# Mutating an antibody Fv against a cupin domain protein

The target is a cupin domain protein from Eubacteriales: MNLNNNDIIKVANIDNIDEGKEIIAMNKKFKTICFVFDVGKGLPNHTHNGYASVLVYDGSVSLEFVNGEKYELNKGDFMPFDARIEHNVIARSKSKVLVTISESLAE

The starting binder, numbered sequentially along each chain, is: VH: QVQLQESGPGLVKPSETLSLTCAVSGYSISSFHGRGWIRQPPGKGLEWIGSIFNDGRTYYNPSLKSRVTISVDTSKNQFSLKLSSVTAADTAVYYCAGENFLTDTFDNWGQGTLVTVSS VL: QSVLTQPPSVSAAPGQKVTISCSGSSSDFGRVVVSWYQQLPGTAPKRLIYDNFRRASGIPDRFSGSKSGTSATLGITGLQTGDEADYYCGTWYNSDYYVFGGGTKLEIK

Modelled complex:
Amino acid sequence: MNLNNNDIIKVANIDNIDEGKEIIAMNKKFKTICFVFDVGKGLPNHTHNGYASVLVYDGSVSLEFVNGEKYELNKGDFMPFDARIEHNVIARSKSKVLVTISESLAE
Amino acid sequence: QVQLQESGPGLVKPSETLSLTCAVSGYSISSFHGRGWIRQPPGKGLEWIGSIFNDGRTYYNPSLKSRVTISVDTSKNQFSLKLSSVTAADTAVYYCAGENFLTDTFDNWGQGTLVTVSS
Amino acid sequence: QSVLTQPPSVSAAPGQKVTISCSGSSSDFGRVVVSWYQQLPGTAPKRLIYDNFRRASGIPDRFSGSKSGTSATLGITGLQTGDEADYYCGTWYNSDYYVFGGGTKLEIK
């Protein structure tokens, strides 16, 4: 096994993440973080210079963009988006979400 | 533009409590993942004092833990440091900082304020 | 003293390359991510590198980071006189507390 210490390449069991946040994948191309949010908590308005996705592992969240688009996401929902547009992610119930942020795949 | 500004007395007498406030402008302090205090004695390195996160959890440097309290006032967009029972060894530049929620790093820093502990 | 050990100083000429090391204890260092901060004389620290190797916004690519085993490394190429500063590594250690390395003074001669 060739371990790149810059990267996180390991099996993660999301059921074992009960509070706070944990980086579950990290490499030169993307980073995935598991967040556990109480009601009304979440990711405030921000941007990332690339694309992102949210997977609702448990609970429910809203995703609102500065252009006024708003999405309600429930358990099992996966939404990719252009993170360069300012946005937030706010828990509507106690939630566990996977957030991936990535580099562009364009060549 | 995000700005953090420390304020408080620049001179504190031994055995008293050092009290500082960090005022944040251009950004809600709830938008940081954490809010921290770092100090630097003259001519020496950085020492993390403590952090308070959005969920209310606090973490303190074990060497200071018995003397430190960090608190948040979201209505004023401020957070504070209290360090009790100070001695000359607590003389330092004190920085407040915001911690990034994607990286767990201090990516927004105040300018720092010198606090001198002297009779 | 510090959980993270850095050399106290390094020096090089303009245009040259340097590396600054940050060594941690073997038991937990493999699980942490390392960040690097620059402190120019008389100023607050500024984040250079996060997640072991990623440059902060606005940081030129002559700054680089890596982590292997019990050591993290900041690399600076094409040294300029404006790079003369103190450099600190930092990490959340054991999910309990944040720690900075002791700092490395870079002198440009």
């Amino acid at each position: 096994m060739n371990l790149n210490n810059n990267d996180i390449i390991k099996v993660a069991n999301i059921d074992n993440i009960d509070e706070g946040k944990e980086i579950i994948a990290m490499n030169k191309k993307f980073k995935t973080i598991c967040f556990v949010f109480d009601v009304g908590k979440g990711l405030p308005n921000h941007t990332h210079n690339g694309y992102a996705s949210v997977l609702v592992y448990d609970g429910s969240v809203s995703l609102e963009f500065v252009n006024g688009e708003k999405y309600e996401l429930n358990k099992g929902d996966f939404m990719p988006f252009d993170a360069r547009i300012e946005h937030n992610v706010i828990a509507r119930s106690k939630s566990k979400v996977l957030v991936t942020i990535s580099e562009s795949l364009a060549e | 533009q995000v700005q953090l500004q420390e304020s408080g007395p620049g001179l504190v007498k031994p055995s008293e409590t050092l009290s500082l406030t960090c005022a944040v402008s251009g950004y809600s302090i709830s938008s940081f993942h954490g809010r921290g205090w770092i100090r630097q004695p003259p001519g020496k390195g950085l020492e993390w004092i403590g952090s308070i996160f959005n969920d209310g959890r606090t973490y303190y440097n074990p060497s200071l833990k018995s003397r430190v309290t960090i608190s948040v006032d979201t209505s004023k967009n401020q957070f504070s440091l209290k360090l009790s029972s100070v001695t000359a060894a607590d003389t330092a530049v004190y920085y407040c900082a915001g911690e990034n929620f994607l990286t767990d790093t201090f990516d927004n820093w105040g300018q720092g304020t010198l606090v001198t502990v002297s009779s | 003293q510090s959980v993270l050990t850095q050399p106290p100083s390094v020096s090089a000429a303009p245009g040259q390359k340097v590396t600054i090391s940050c060594s941690g204890s073997s038991s937990d260092f493999g699980r942490v991510v390392v960040s690097w901060y620059q402190q120019l004389p008389g100023t607050a620290p500024k984040r250079l590198i996060y997640d072991n190797f990623r440059r902060a916004s606005g940081i030129p690519d002559r700054f680089s980071g890596s982590k292997s085993g019990t050591s993290a490394t900041l690399g600076i190429t094409g040294l300029q006189t404006g790079d003369e500063a103190d450099y600190y590594c930092g990490t959340w250690y054991n999910s309990d507390y944040y720690v900075f390395g002791g700092g490395t003074k870079l002198e440009i001669k």

All structures and binding effects here are computed rather than measured, so they may be mistaken.

## CDR-H3 and CDR-L2 around target Lys31

VH Leu102 hydrogen-bonds through its backbone to target Lys31. What would you anticipate from VH L102S? A predicted decline in binding. Serine keeps the bond, and VL Arg54 gains one to the backbone of target Lys28, but VH Ser31 slips off target Pro44. The backbone bond survives, so the cost may lie in losing leucine's nonpolar bulk.

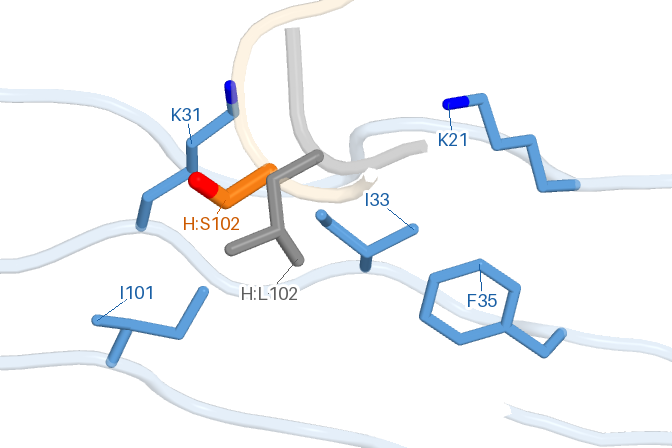
VH L102S near target Lys31, Ile33 and Phe35, with the old side chain in gray, the new one in orange and target residues in blue. Only one of the repeated predictions is pictured each time, with dashes for its possible hydrogen bonds; only those that persist from model to model count as bonds in the text.

What's the verdict on VH L102A, at the same leucine beside target Lys31? Strongly unfavorable: predicted binding is much weaker. No reliable bound structure emerges, so contacts cannot explain why alanine fares worse than serine.

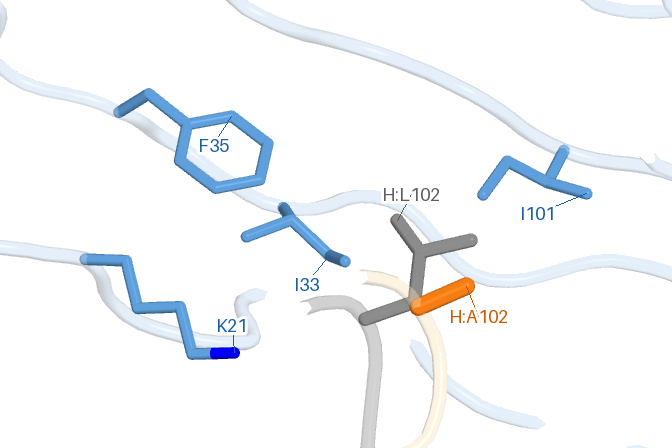
VH L102A with target Ile33, Phe35 and Ile101.

VL Asp51 rests against target Met26 and Lys31 and forms a salt bridge with the lysine, while VL Asn52 grazes target Asn5, Asn6 and Met26. VL D51W with VL N52T: good idea or bad? Bad, by prediction; binding drops sharply, and the binder's placement becomes uncertain. Replacing a charge partner with a bulky ring is a plausible cause, though the two mutations cannot be separated.

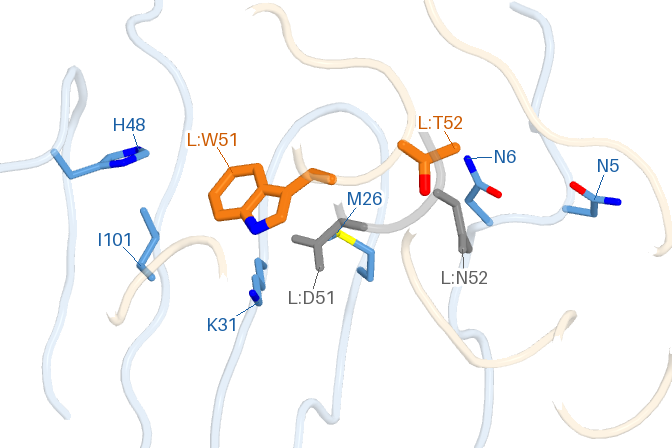
VL D51W and N52T with target Asn5, Asn6, Met26 and Lys31.

Back at the leucine whose backbone bonds to target Lys31, is the effect of VH L102F positive, negative or null? Positive for predicted affinity, and this variant becomes the baseline. Phenylalanine keeps the bond and nestles against target Ile33, Phe35, Leu43 and His46. VL Asn52 and VL Lys67 also gain hydrogen bonds to the target backbone at Asn6 and Asn5, respectively. The ring probably fills a largely hydrophobic pocket that the smaller side chains cannot.

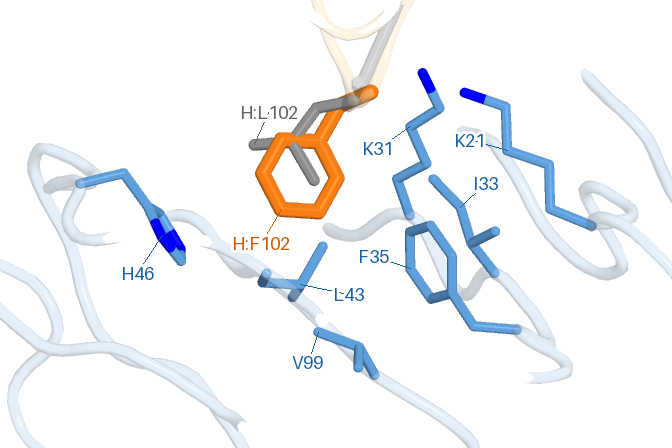
VH L102F with target Lys31, Ile33, Phe35, Leu43 and His46.

## Across the VH and VL loops

Neither VH Arg35 nor VL Asp96 has a lasting contact with the target. How does binding shift, if at all, with VH R35L and VL D96K? It is predicted to shift upward, and both mutations join the baseline. The new residues make no stable contact either, but VH His33 now leans on target Lys21, VH Glu99 forms a salt bridge with that lysine, and VH Arg57 meets target Glu19. The benefit seems indirect, perhaps through loop positioning, and could come from either mutation.

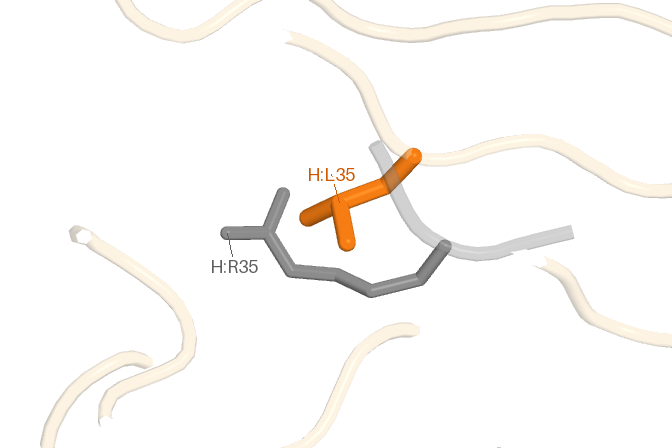
VH R35L, with no target residue near enough to draw.

VH Arg57 lies against target Glu19, while VH Phe101 touches target Phe35, Phe37, Leu43 and Pro44 and bonds through its backbone to target Lys21. What would you expect from VH R57N with VH F101Q? A steep decline in predicted binding. VH Asn57 lets go of the target, and VH Gln101 keeps only the backbone bond. Although VH Phe102 reaches target Ile101, VH His33 and Glu99 lose target Lys21, and VH Ser31 loses target Pro44. A polar amide probably suits the hydrophobic patch poorly, but both mutations may contribute.

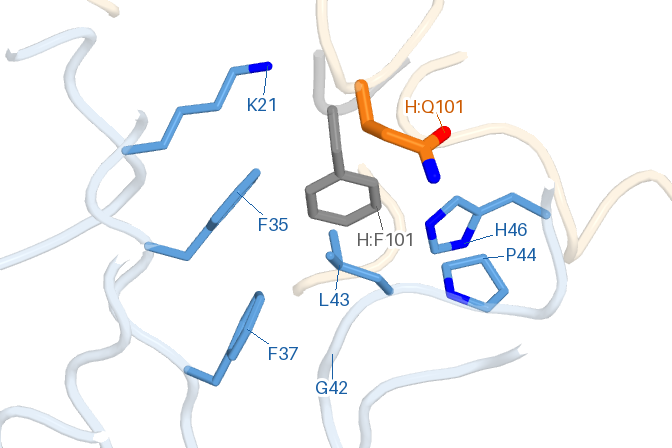
VH F101Q with target Lys21, Phe35, Phe37, Leu43 and Pro44.

VL Phe53 spans target Asn6, Asn27 and Lys28. What's the binding verdict on VL F53D? Very unfavorable, with far weaker computed binding. Aspartate touches and hydrogen-bonds to target Asn6 but leaves the other two, and the VL Gly69 backbone loses its bond to target Asn5. Polar as these target loops are, a broad ring covering both seems to serve better than one new hydrogen bond.

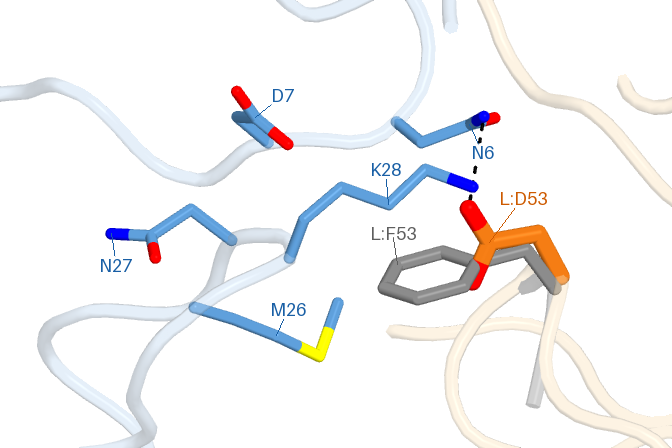
VL F53D with target Asn6, Asn27 and Lys28.

VH Tyr27 only brushes target Pro44. Is VH Y27V a good idea or a bad one? Neither, really: predicted binding holds steady, and the baseline keeps tyrosine. Valine makes no persistent contact, suggesting that the ring's glancing touch contributes little.

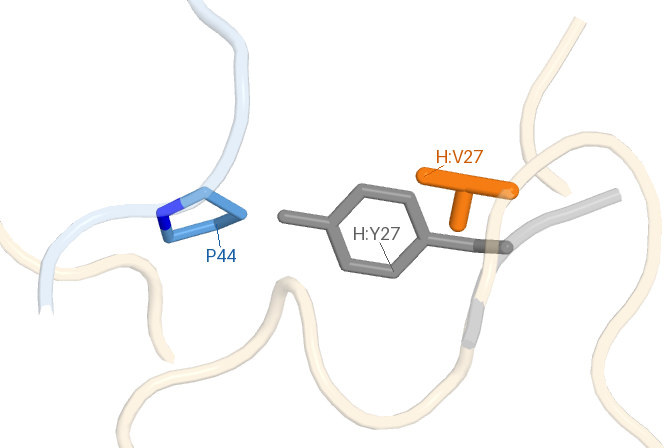
VH Y27V with target Pro44.

VH His33 sits against target Lys21. Is the effect of VH H33Y positive, negative or null? Modelled affinity rises, so it is positive and enters the baseline. Tyrosine covers target Gly20 as well as Lys21 and hydrogen-bonds to the lysine's backbone. Its longer, hydroxyl-tipped side chain likely suits a stretch where glycine leaves the main chain accessible.

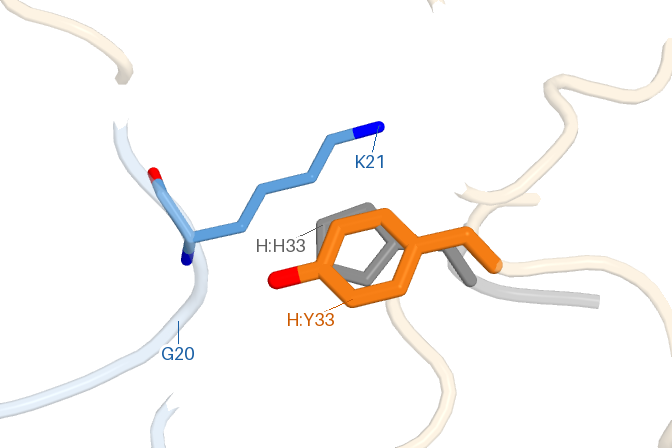
VH H33Y with target Gly20 and Lys21.

## The VL surface near target Met26

VL Val33 touches target Met26, while VL Arg54 bonds to the backbone of target Asn27 and forms a salt bridge with target Glu103. If you try VL V33I with VL R54P, what outcome do you anticipate? A decline in computed binding. Isoleucine trades target Met26 for Ile8 and Ile23, and proline holds neither of arginine's partners. The lost polar interactions may outweigh the new packing, although neither mutation is tested alone.

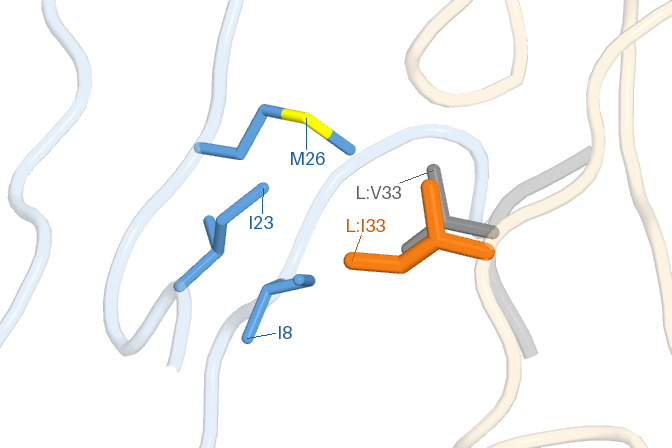
VL V33I with target Ile8, Ile23 and Met26.

VL Arg31 has no regular target partner, and VL Val33 still touches target Met26. What's the verdict on VL R31Y with VL V33P? Indifferent: no real change is predicted, and the pair is not kept. Tyrosine skims target Ile8, proline rests on that residue in place of Met26, and VH Phe102 adds target Ile101. This looks like an even exchange of nonpolar contacts.

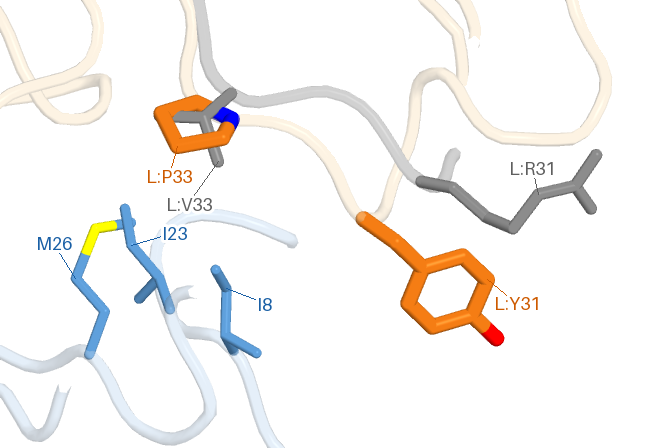
VL V33P and R31Y with target Ile8, Ile23 and Met26.

## The VH loops near target Lys21 and Lys41

The backbone of VH Thr103 hydrogen-bonds to target Lys21. VH T103E: good idea or bad? Neither; modelled binding stays level, and threonine remains. The bond disappears and glutamate only grazes target Lys21 and Lys31, while VL Val33 picks up target Ile23, which may compensate. Placing an acid near lysines does not guarantee a salt bridge.

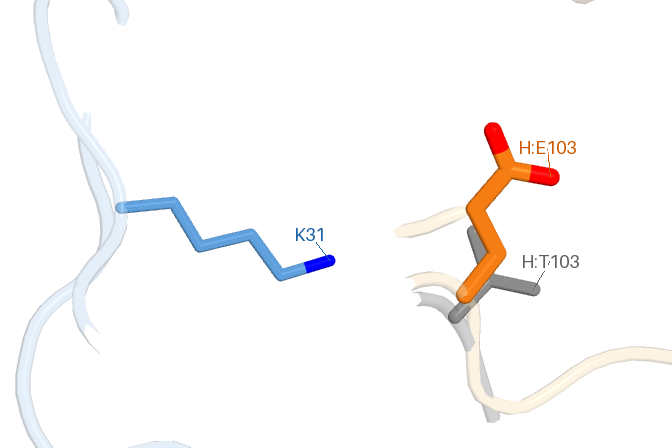
VH T103E with target Lys31.

VH Asn54 makes faint contact with target Lys41. Is VH N54S positive, negative or null for affinity? Negative, as computed. Serine forms hydrogen bonds with the backbone of target Gly42, and VH Asp55 meets target Phe37. However, VH Tyr33 shifts toward target Phe35 and Leu43, giving up Gly20 and its bond to the Lys21 backbone, and VH Ser31 leaves target Pro44. The local gains apparently come at the price of a better arrangement nearby.

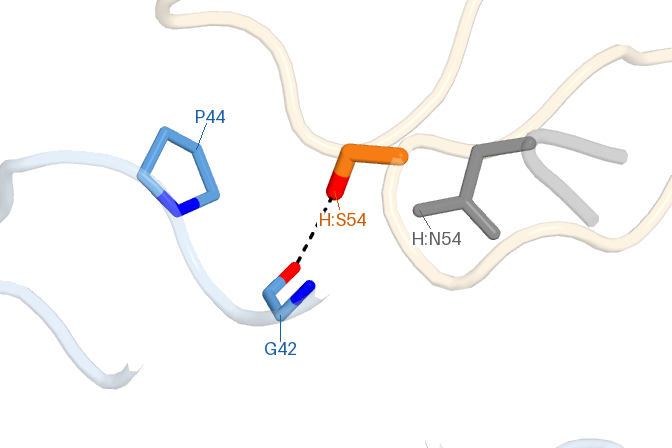
VH N54S with target Gly42 and Pro44.

VH Tyr33 covers target Gly20 and Lys21, and VH Phe102 sits among target Ile33, Phe35, Leu43 and His46. Can you tell how binding shifts with VH Y33E and VH F102V? The prediction shifts far downward. VH Glu33 forms a salt bridge with target Lys21, but that lysine loses its bridge to VH Glu99 and its bonds to the VH Asn100 and Thr103 backbones. Valine keeps the backbone bond to target Lys31 yet packs against only target Ile101, while VL Asp51 adds contact with target Lys31. An underfilled pocket and a disrupted polar network probably both count.

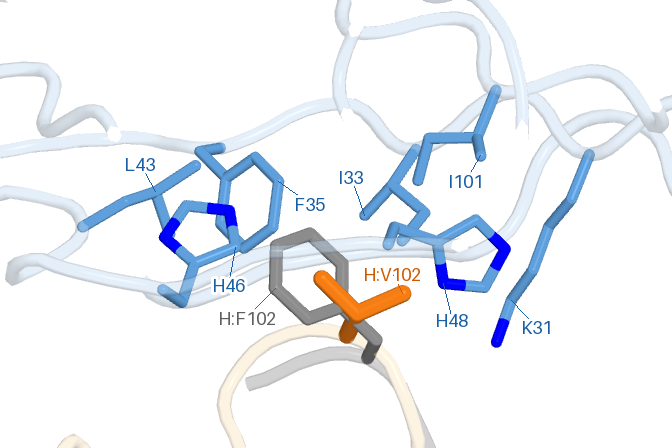
VH F102V with target Ile33, Phe35, Leu43, His46 and Ile101.

VH Asp104 forms a salt bridge with target Lys21. What would you anticipate from VH D104P? Essentially no change in predicted binding, so aspartate stays. Proline gives up the bridge and settles against target Ile23, while VL Arg54 gains a bond to the backbone of target Lys28. These gains may offset the loss, especially with VH Glu99 still pairing with target Lys21.

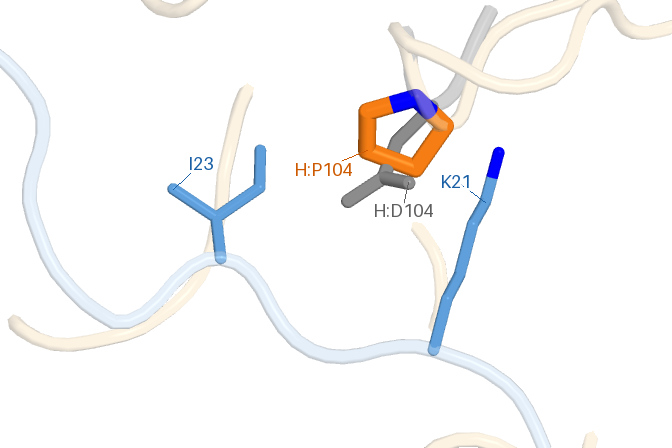
VH D104P with target Lys21 and Ile23.

## CDR-L1 and the VH loops

VH Asn100 bonds through its backbone to target Lys21, and VL Arg31 still lacks a consistent contact. What's the verdict on VH N100P with VL R31Y? Favorable: predicted binding is stronger, and both enter the baseline. Proline preserves the backbone bond, and tyrosine lies against target Lys10. VH Tyr59 gains a hydrogen bond to target Glu19 and VH Phe102 extends to target Val99 and Ile101, though VH Ser31 loosens from target Pro44. Proline may stiffen CDR-H3 while tyrosine adds surface, but no variant isolates either.

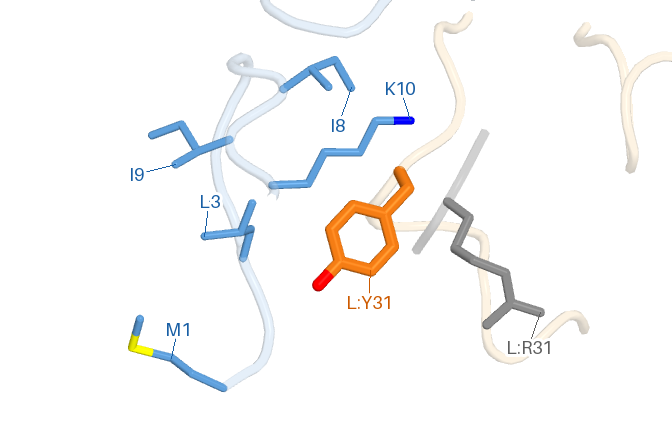
VL R31Y with target Ile8, Ile9 and Lys10.

VH Ser31 now just skims target Pro44. Is VH S31G a good or a bad idea? Neither, since computed binding holds steady, and the baseline keeps serine. Glycine makes the same faint contact, so the side chain probably adds little.

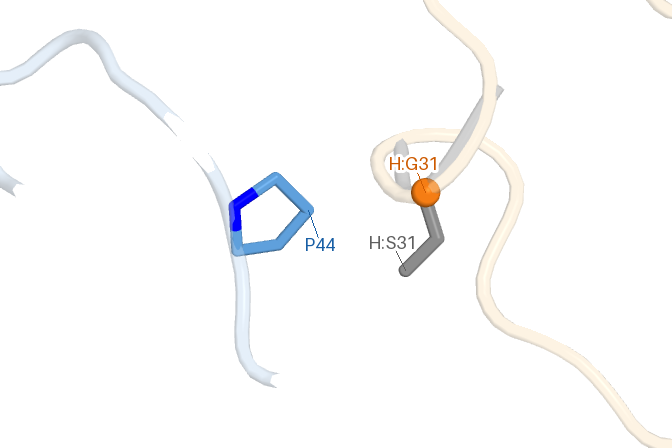
VH S31G with target Pro44.

VH Asn54 brushes target Lys41 and Gly42, and VL Val33 now contacts target Ile8, Ile23 and Met26. Is VH N54S with VL V33P positive, negative or null? Negative for predicted affinity. Serine grazes only target Lys41, proline retains only target Met26, and VH Phe102 loses target Val99. Thinner hydrophobic packing may contribute, but VH N54S is unfavorable alone on an earlier baseline, so proline's share is unclear.

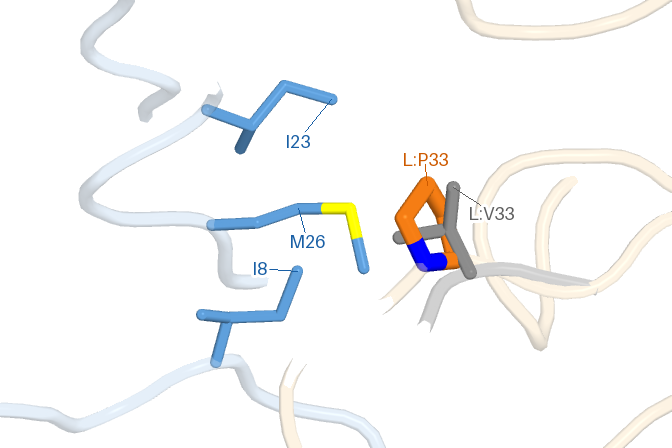
VL V33P with target Ile8, Ile23 and Met26.

## The whole interface

The best design carries VH H33Y, R35L, N100P and L102F with VL R31Y and D96K. It is predicted to bind far better than the starting binder, and its interface is modelled with confidence.

Its sequence is: VH: QVQLQESGPGLVKPSETLSLTCAVSGYSISSFYGLGWIRQPPGKGLEWIGSIFNDGRTYYNPSLKSRVTISVDTSKNQFSLKLSSVTAADTAVYYCAGEPFFTDTFDNWGQGTLVTVSS VL: QSVLTQPPSVSAAPGQKVTISCSGSSSDFGYVVVSWYQQLPGTAPKRLIYDNFRRASGIPDRFSGSKSGTSATLGITGLQTGDEADYYCGTWYNSKYYVFGGGTKLEIK

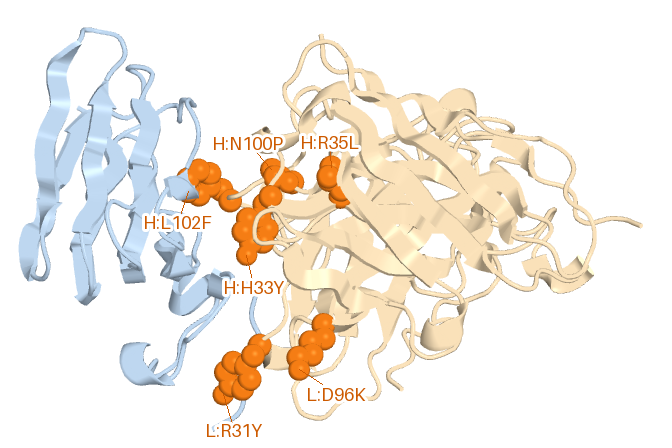
The final complex, with the target in pale blue, the binder in pale orange and side chains that differ from the start as orange spheres.

The predictions favor two aromatic rings in CDR-H3: VH Phe101 on target Phe35, Leu43 and Pro44, and VH Phe102 among target Ile33, Phe35, Leu43, His46, Val99 and Ile101. Beside them, they favor surrounding target Lys21 with a tyrosine at VH 33, an acid at VH 99 and hydrogen bonds from the CDR-H3 backbone.

In VL, the favored design has valine at 33 against target Ile8, Ile23 and Met26, an acid at 51 for target Lys31, an aromatic ring at 53 across target Asn6, Asn27 and Lys28, and arginine at 54 for target Glu103. VH Leu35 with VL Lys96, and VH Pro100 with VL Tyr31, are supported only as pairs. VH 27, 31, 103 and 104 tolerate the replacements tried.

The predictions argue against small side chains at VH 102, aspartate at VL 53 and serine at VH 54. Paired mutations also caution against removing the ring at VH 101 or the charges at VL 51 and 54. Above all, they disfavor gaining a hydrogen bond or salt bridge at the expense of broad aromatic packing.